Mutations in a minibinder against a Myroides sensor histidine kinase

The binder covered a surface of the target, a sensor histidine kinase from Myroides, where an exposed β-strand edge ran beside a helix. The 63-residue starting design laid its first helix along this surface and paired its third strand with the target's strand.

Target sequence: MIEDLLALQKNQWNTEFLLDYENTVDLEDLPALDKVNTYFIIREAIQNVNKYSQASICKVSFTKEKKNVVIKIKDNGVGFDEGSSRDGMGLHNMNERAIALHSELIIYSKKGMGTELMFKIKIK

Starting binder sequence: MKKSKKEKVLEIIEESLLEDLVEDEGIPSDDIKITKEREGDNLVFSLETSSGRRLRLVLRIIN

Predicted structure:
Amino acid sequence: MIEDLLALQKNQWNTEFLLDYENTVDLEDLPALDKVNTYFIIREAIQNVNKYSQASICKVSFTKEKKNVVIKIKDNGVGFDEGSSRDGMGLHNMNERAIALHSELIIYSKKGMGTELMFKIKIK
Amino acid sequence: MKKSKKEKVLEIIEESLLEDLVEDEGIPSDDIKITKEREGDNLVFSLETSSGRRLRLVLRIIN
């Protein structure tokens, strides 16, 4: 009975996604391909939160730094050691998208410490 | 351009969450019930598959 309830909770993801969008950020002027690549990275990061993190909170933030928008996706979940769990997380796909943005995908994760994914988009 | 830039970002996140669930879970879109409600500053999604898998997502603007 209790084990059945825990399995049901495993199938119910109650992660709260918080959007922290700095008012000076405007992505409207990005080239369409840059929007698509940005979108795919965010999608993959959110999916990892939903599938693997067991987080209660995930913050998606957009911050302007000079001519860049810094995008961070940070969760308070179980985390992972960077060298140990990568194949199901789409890290290669996200990295390819970051390269297409002329950016670098930075991931900080440690077991028990949650995960933060960050990349930058140049805006003109 | 009727939508605010925050609403456009919310829509991108919304579409990403829904598309990822369909593609990565291997669930045909016909087998998913999706409920979307606005609760103040929150956008709440409830998804349930025919197999009984459930997801509840809350998107909340904090800025």

All structures and outcomes described here were computed, and none was measured. Each round mutated the running best, which was replaced only when predicted binding improved.

Round 1. L21F+R53E+L57P was predicted to weaken binding. Binder Arg53 had rested against target Asn11 and binder Leu57 against target Phe17, while position 21 had no steady partner. The variant could not be placed reliably, but proline lacks a backbone NH and may have disrupted the third strand.

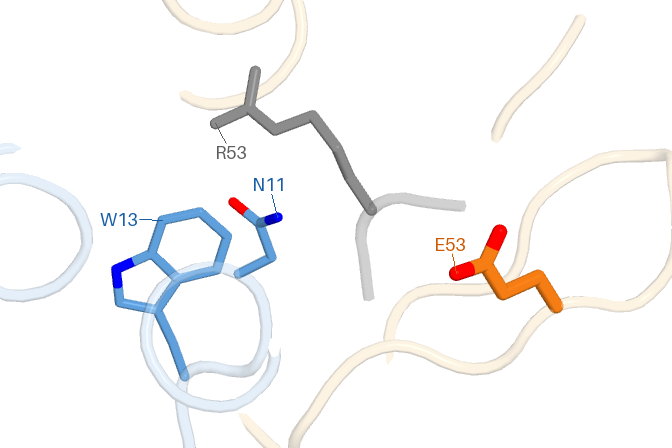
R53E, with the variant laid onto the earlier pose, showing the old side chain in gray, the new one in orange and target Asn11 and Trp13 in blue. In every panel, a dashed line is a polar contact in that particular model; only those that persist from model to model count as bonds in the text.

Round 2. With E23Y+R56L, predicted binding was essentially unchanged. Binder Glu23 had made no lasting contact and binder Arg56 only grazed target Trp13, so there may have been little to lose. The variant's position was uncertain.

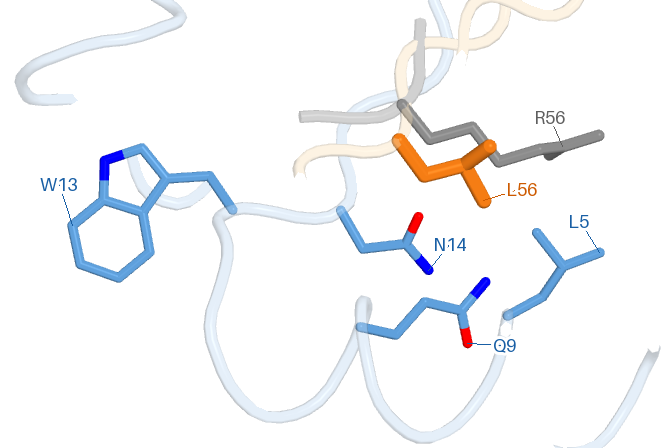
R56L with target Leu5, Gln9, Trp13 and Asn14.

Round 3. I12V+D20I+R54K left predicted binding about the same. Binder Val12 and Ile20 kept their predecessors' packing against target Tyr39 and Gln47, respectively, and position 54 stayed peripheral. Binder Lys5 lost its hydrogen bonds to the target backbone at no evident net cost.

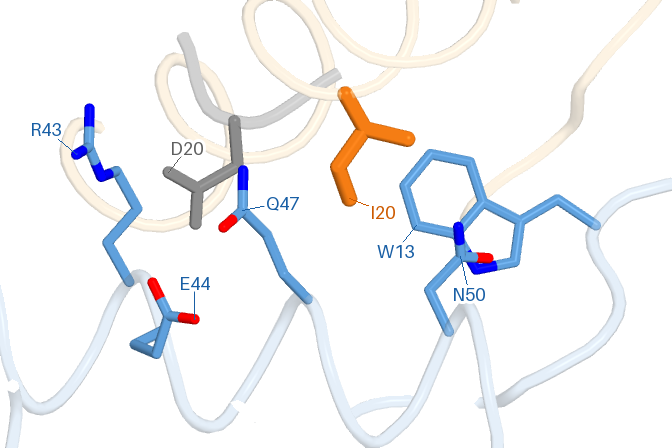
D20I with target Arg43, Glu44, Gln47 and Asn50.

Round 4. L59F+N63W was expected to reduce affinity. Binder Leu59 had packed against target Phe17, and binder Asn63 had hydrogen-bonded to target Asp20 and the Tyr21 backbone. The larger rings may have fitted poorly, although no dependable model of the complex emerged.

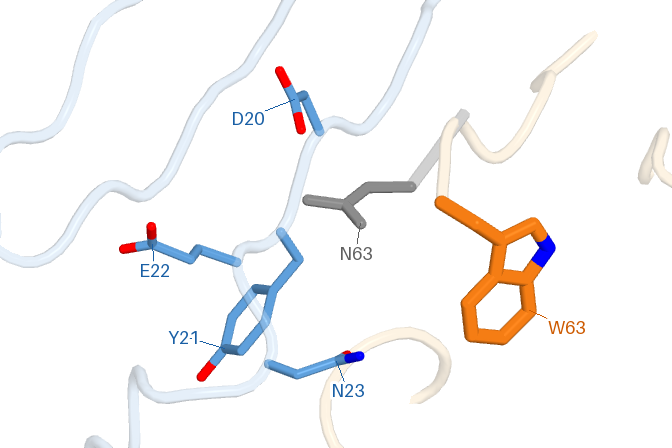
N63W with target Asp20, Tyr21, Glu22 and Asn23.

Round 5. M1H+R53A had no appreciable effect on predicted binding. Binder position 1 stayed unengaged, and position 53 traded packing against target Asn11 for a glancing contact with Leu6. Binder Asn63 gained a backbone hydrogen bond with target Tyr21. The arginine seemed dispensable.

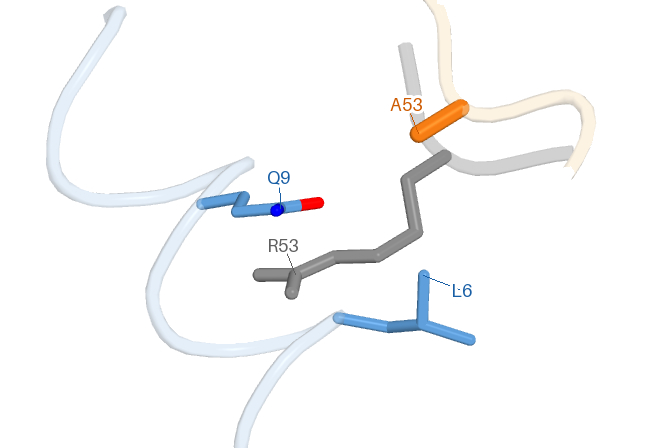
R53A with target Leu6 and Gln9, the old binder laid onto the new pose.

Round 6. After K6A+I12L+V58P, predicted binding was weaker. Binder Lys6 had contacted target Tyr21 and Asn23, and binder Ile12 had met target Tyr39. Binder Val58 had paired its backbone with target Phe17, a role that proline fills poorly. With the variant's placement unresolved, disrupted pairing was only one possible cause.

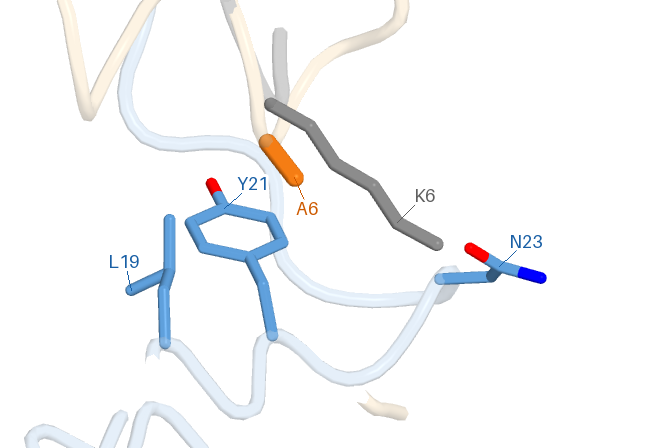
K6A with target Leu19, Tyr21 and Asn23.

Round 7. E19Y+R60Y was expected to leave affinity roughly unchanged. Binder Glu19 had only brushed target Arg43, whereas binder Arg60 had formed a salt bridge with target Glu16 and backbone bonds with Phe17 and Leu19. Tyrosine could in principle keep those backbone bonds, but the model was too uncertain to show this.

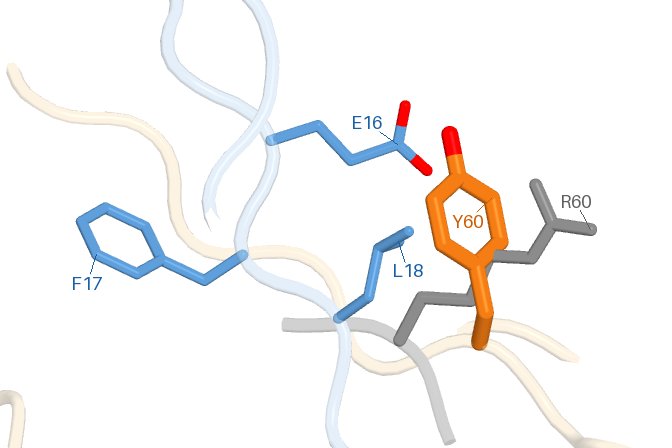
R60Y with target Glu16, Phe17 and Leu18, the variant laid onto the earlier pose.

Round 8. S16M+L55R was predicted to strengthen binding, and both mutations were carried forward. Binder Ser16 had touched only target Arg43, whereas methionine also reached Tyr39 and Ile42. Binder position 55 gave up packing against target Trp13 and merely grazed Gln12. The long, nonpolar methionine plausibly fitted the target helix better, although it was not tested alone.

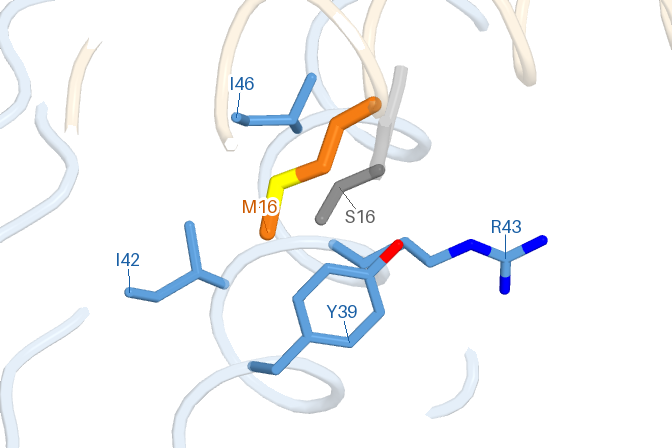
S16M with target Tyr39, Ile42, Arg43 and Ile46.

Round 9. With L17Y+R60M+I62M, predicted binding was greatly reduced. Binder Leu17 had packed against target Phe17, and binder Ile62 against target Leu18 and Asp20. No reliable pose was obtained, leaving crowding by tyrosine, altered packing at position 62 and loss of the salt bridge to target Glu16 all possible.

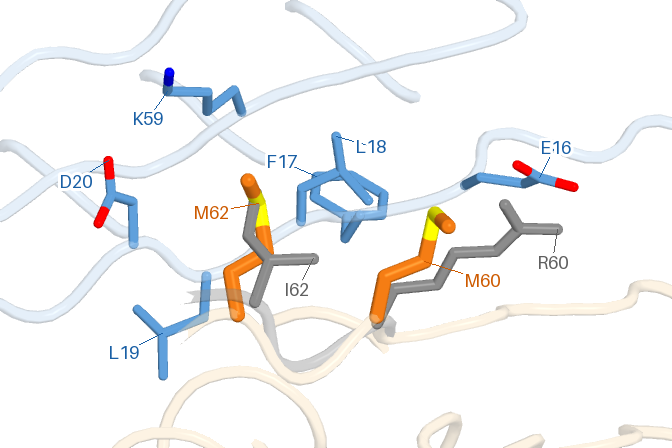
R60M+I62M with target Glu16, Leu18, Asp20 and Lys59.

Round 10. E48D+L57I was expected to enhance affinity greatly, and the variant became the running best. Binder Leu57 had by then lost steady contact, and isoleucine restored packing against target Phe17. Binder Arg53 and Arg54 also engaged target Asn11, while position 48 remained outside the interface. The β-branched isoleucine may have steadied the strand, though an indirect effect of E48D was not excluded.

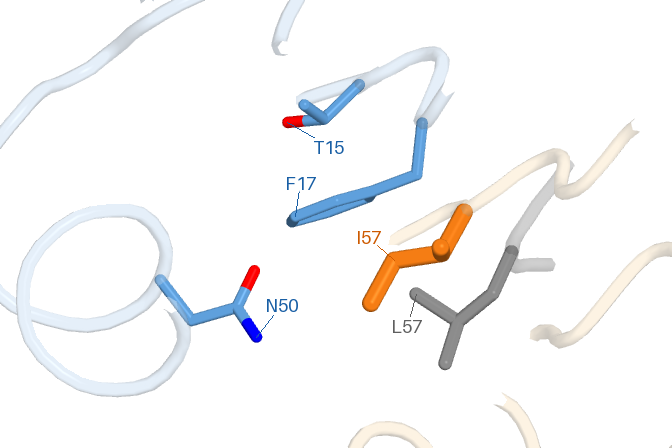
L57I with target Thr15, Phe17 and Asn50.

Round 11. I12V+R55T made predicted binding much weaker. In the running best, binder Arg55 had come to lie against target Trp13, hydrogen-bonding to its backbone and to Thr15 and Asn50. Threonine kept none of this, and the adjacent binder loop released target Asn11. Binder Val12 still met target Tyr39, as in round 3, so R55T was the likelier cause.

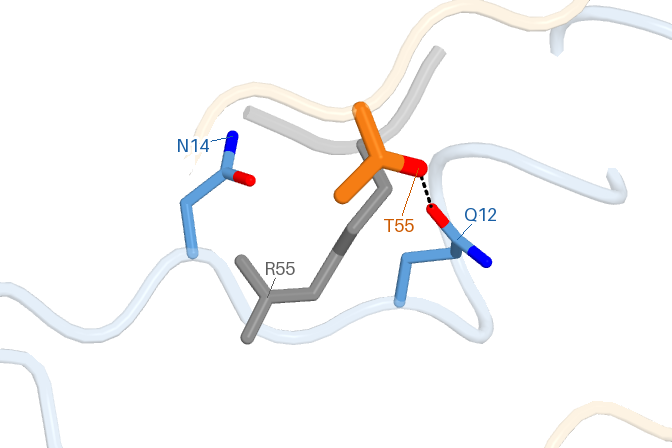
R55T with target Gln12 and Asn14, the old binder laid onto the new pose.

Round 12. With D20I+R53N+V58T, predicted binding improved, and all three were retained. Binder Asp20 had contacted target Gln47 and Asn50, whereas isoleucine lay against Arg43, Ile46 and Gln47, probably covering more nonpolar surface. Binder position 53 lost contact with target Asn11, and binder Thr58 preserved the backbone pairing with target Thr15 and Phe17. D20I had accompanied no gain in round 3, so either its context or the other mutations may have mattered.

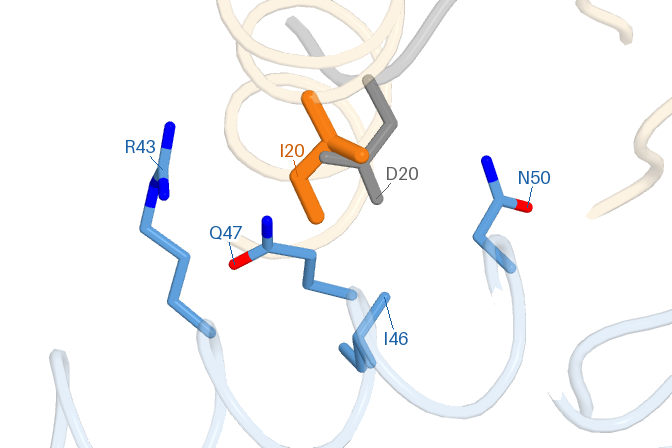
D20I with target Arg43, Ile46, Gln47 and Asn50.

Round 13. E19K+R55Y was predicted to weaken binding sharply. Binder Glu19 had formed a hydrogen bond with target Tyr39 and a salt bridge with Arg43. Lysine lost both and brought like charges together. Binder Tyr55 still packed against target Trp13 but lacked the bonds to Thr15 and Asn50. Either loss could have contributed.

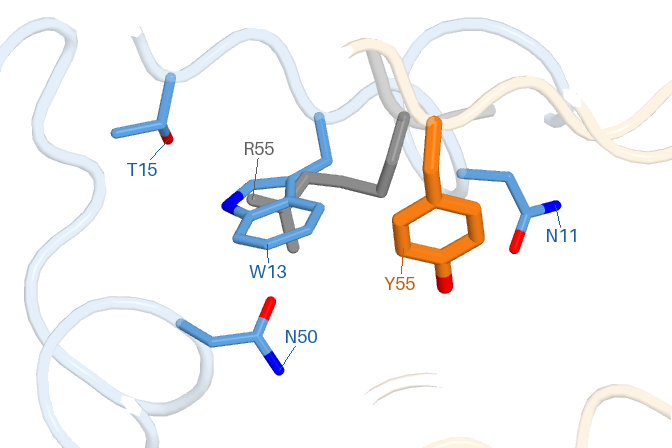
R55Y with target Asn11, Trp13, Thr15 and Asn50.

Round 14. K6E+I12K+N63H was expected to reduce affinity substantially. Binder Lys6 and Asn63 had hydrogen-bonded to target Asn23 and Asp20, respectively, and binder Ile12 had packed against target Tyr39. The new arrangement was unresolved, but glutamate near an acidic target loop and lysine at a nonpolar contact were plausible liabilities.

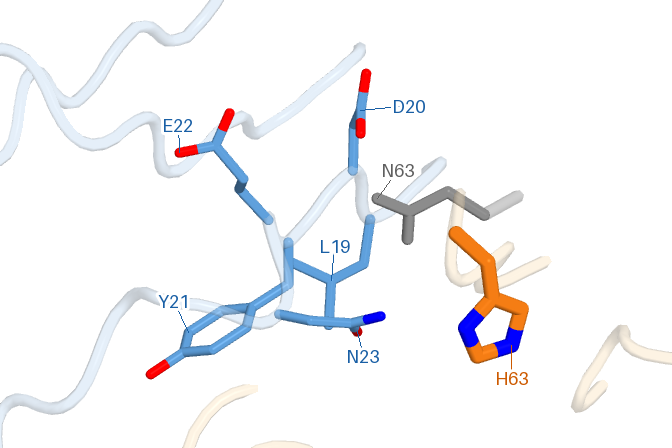
N63H with target Asp20, Tyr21, Glu22 and Asn23, the variant laid onto the earlier pose.

Round 15. After K5R+I20K, predicted binding was far weaker. Binder Lys5 had lain against target Tyr21 and Asp26, and binder Ile20 against target Arg43, Ile46 and Gln47. K5R conserved charge, so a new positive charge beside target Arg43 seemed more suspect, although no trustworthy pose was available to check this.

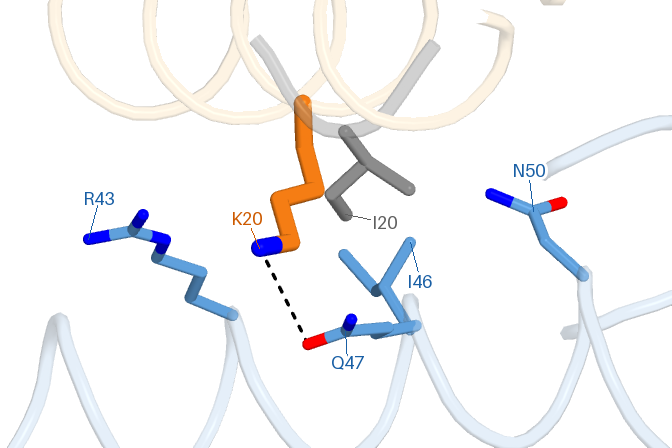
I20K with target Arg43, Ile46, Gln47 and Asn50.

Round 16. L17N+R54G was predicted to strengthen binding, and both were kept. Binder Asn17 stayed against target Phe17 and exchanged leucine's contact with target Ile46 for a hydrogen bond to Asn50, while binder Ile13 took up packing against target Ile46 and Val60. Binder Gly54 lost contact with target Gln12 but kept the backbone bond with Trp13. A polar side chain may have suited position 17 because it found a partner.

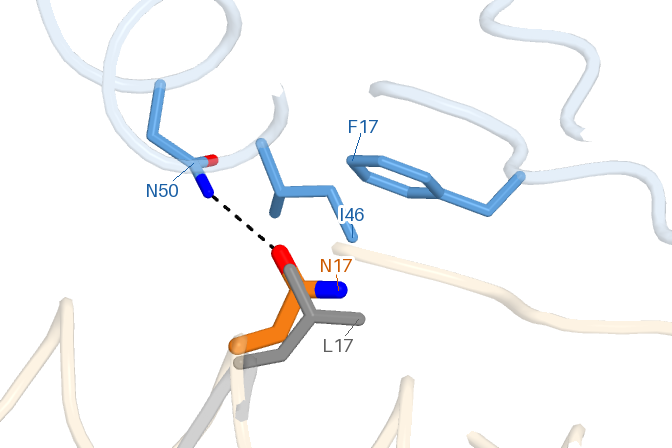
L17N with target Phe17, Ile46 and Asn50.

Round 17. With N17L+I20L, predicted binding was reduced. Binder Leu17 regained target Ile46, but neither mutated residue now engaged target Asn50, and binder Gly54 and Arg56 lost their backbone bonds with target Trp13. This supported a role for binder Asn17 without separating it from the change in branching at position 20.

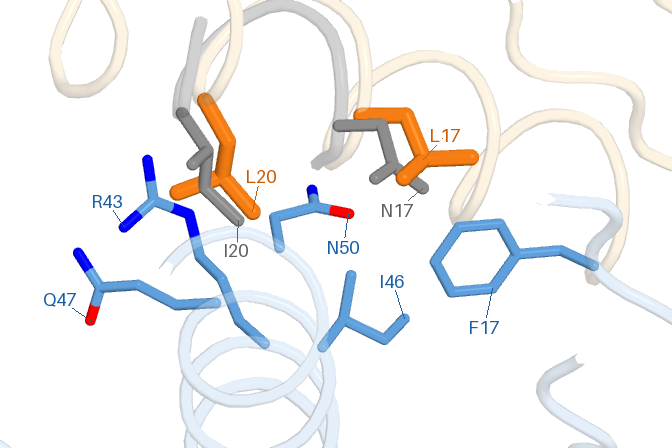
N17L+I20L with target Phe17, Arg43, Ile46, Gln47 and Asn50.

The best design overall came from round 16 and carried S16M+L17N+D20I+E48D+R53N+R54G+L55R+L57I+V58T. Its predicted binding was much stronger than that of the starting design, and its interface was modelled with confidence.

Final binder sequence: MKKSKKEKVLEIIEEMNLEILVEDEGIPSDDIKITKEREGDNLVFSLDTSSGNGRRITLRIIN

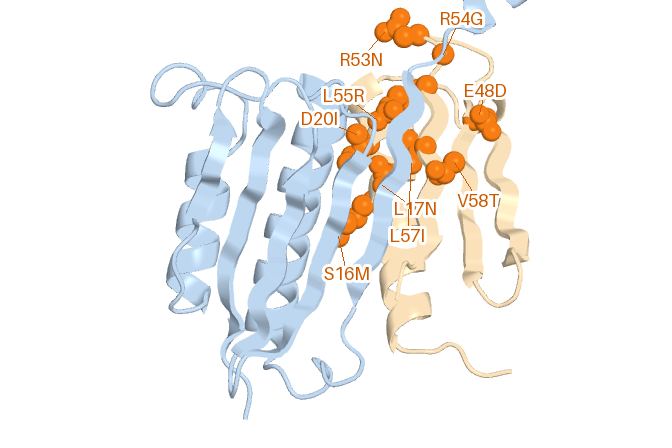
The final complex, with the target in pale blue, the binder in pale orange and side chains that differ from the start as orange spheres.

The predictions favored a binder helix with nonpolar side chains facing the target: Val9 and Leu10 against target Leu19, and Ile12, Ile13, Met16 and Ile20 along the target helix from Tyr39 to Asn50. They also favored polar partners at particular sites, with binder Asn17 and the long Arg55 both bonding to target Asn50, and acidic binder Glu19 beside target Arg43. Binder residues 54 to 62 supplied backbone pairing with the target strand, with aliphatic Ile57 and Leu59 against target Phe17, while binder Lys5, Lys6 and Asn63 held the region around target Tyr21.

Because mutations were always combined, the features to avoid remained inferences. The predictions disfavored variants with proline in the pairing strand, lysine at binder positions 12, 19 or 20, aromatic rings at 17, 59 or 63, or threonine or tyrosine in place of binder Arg55.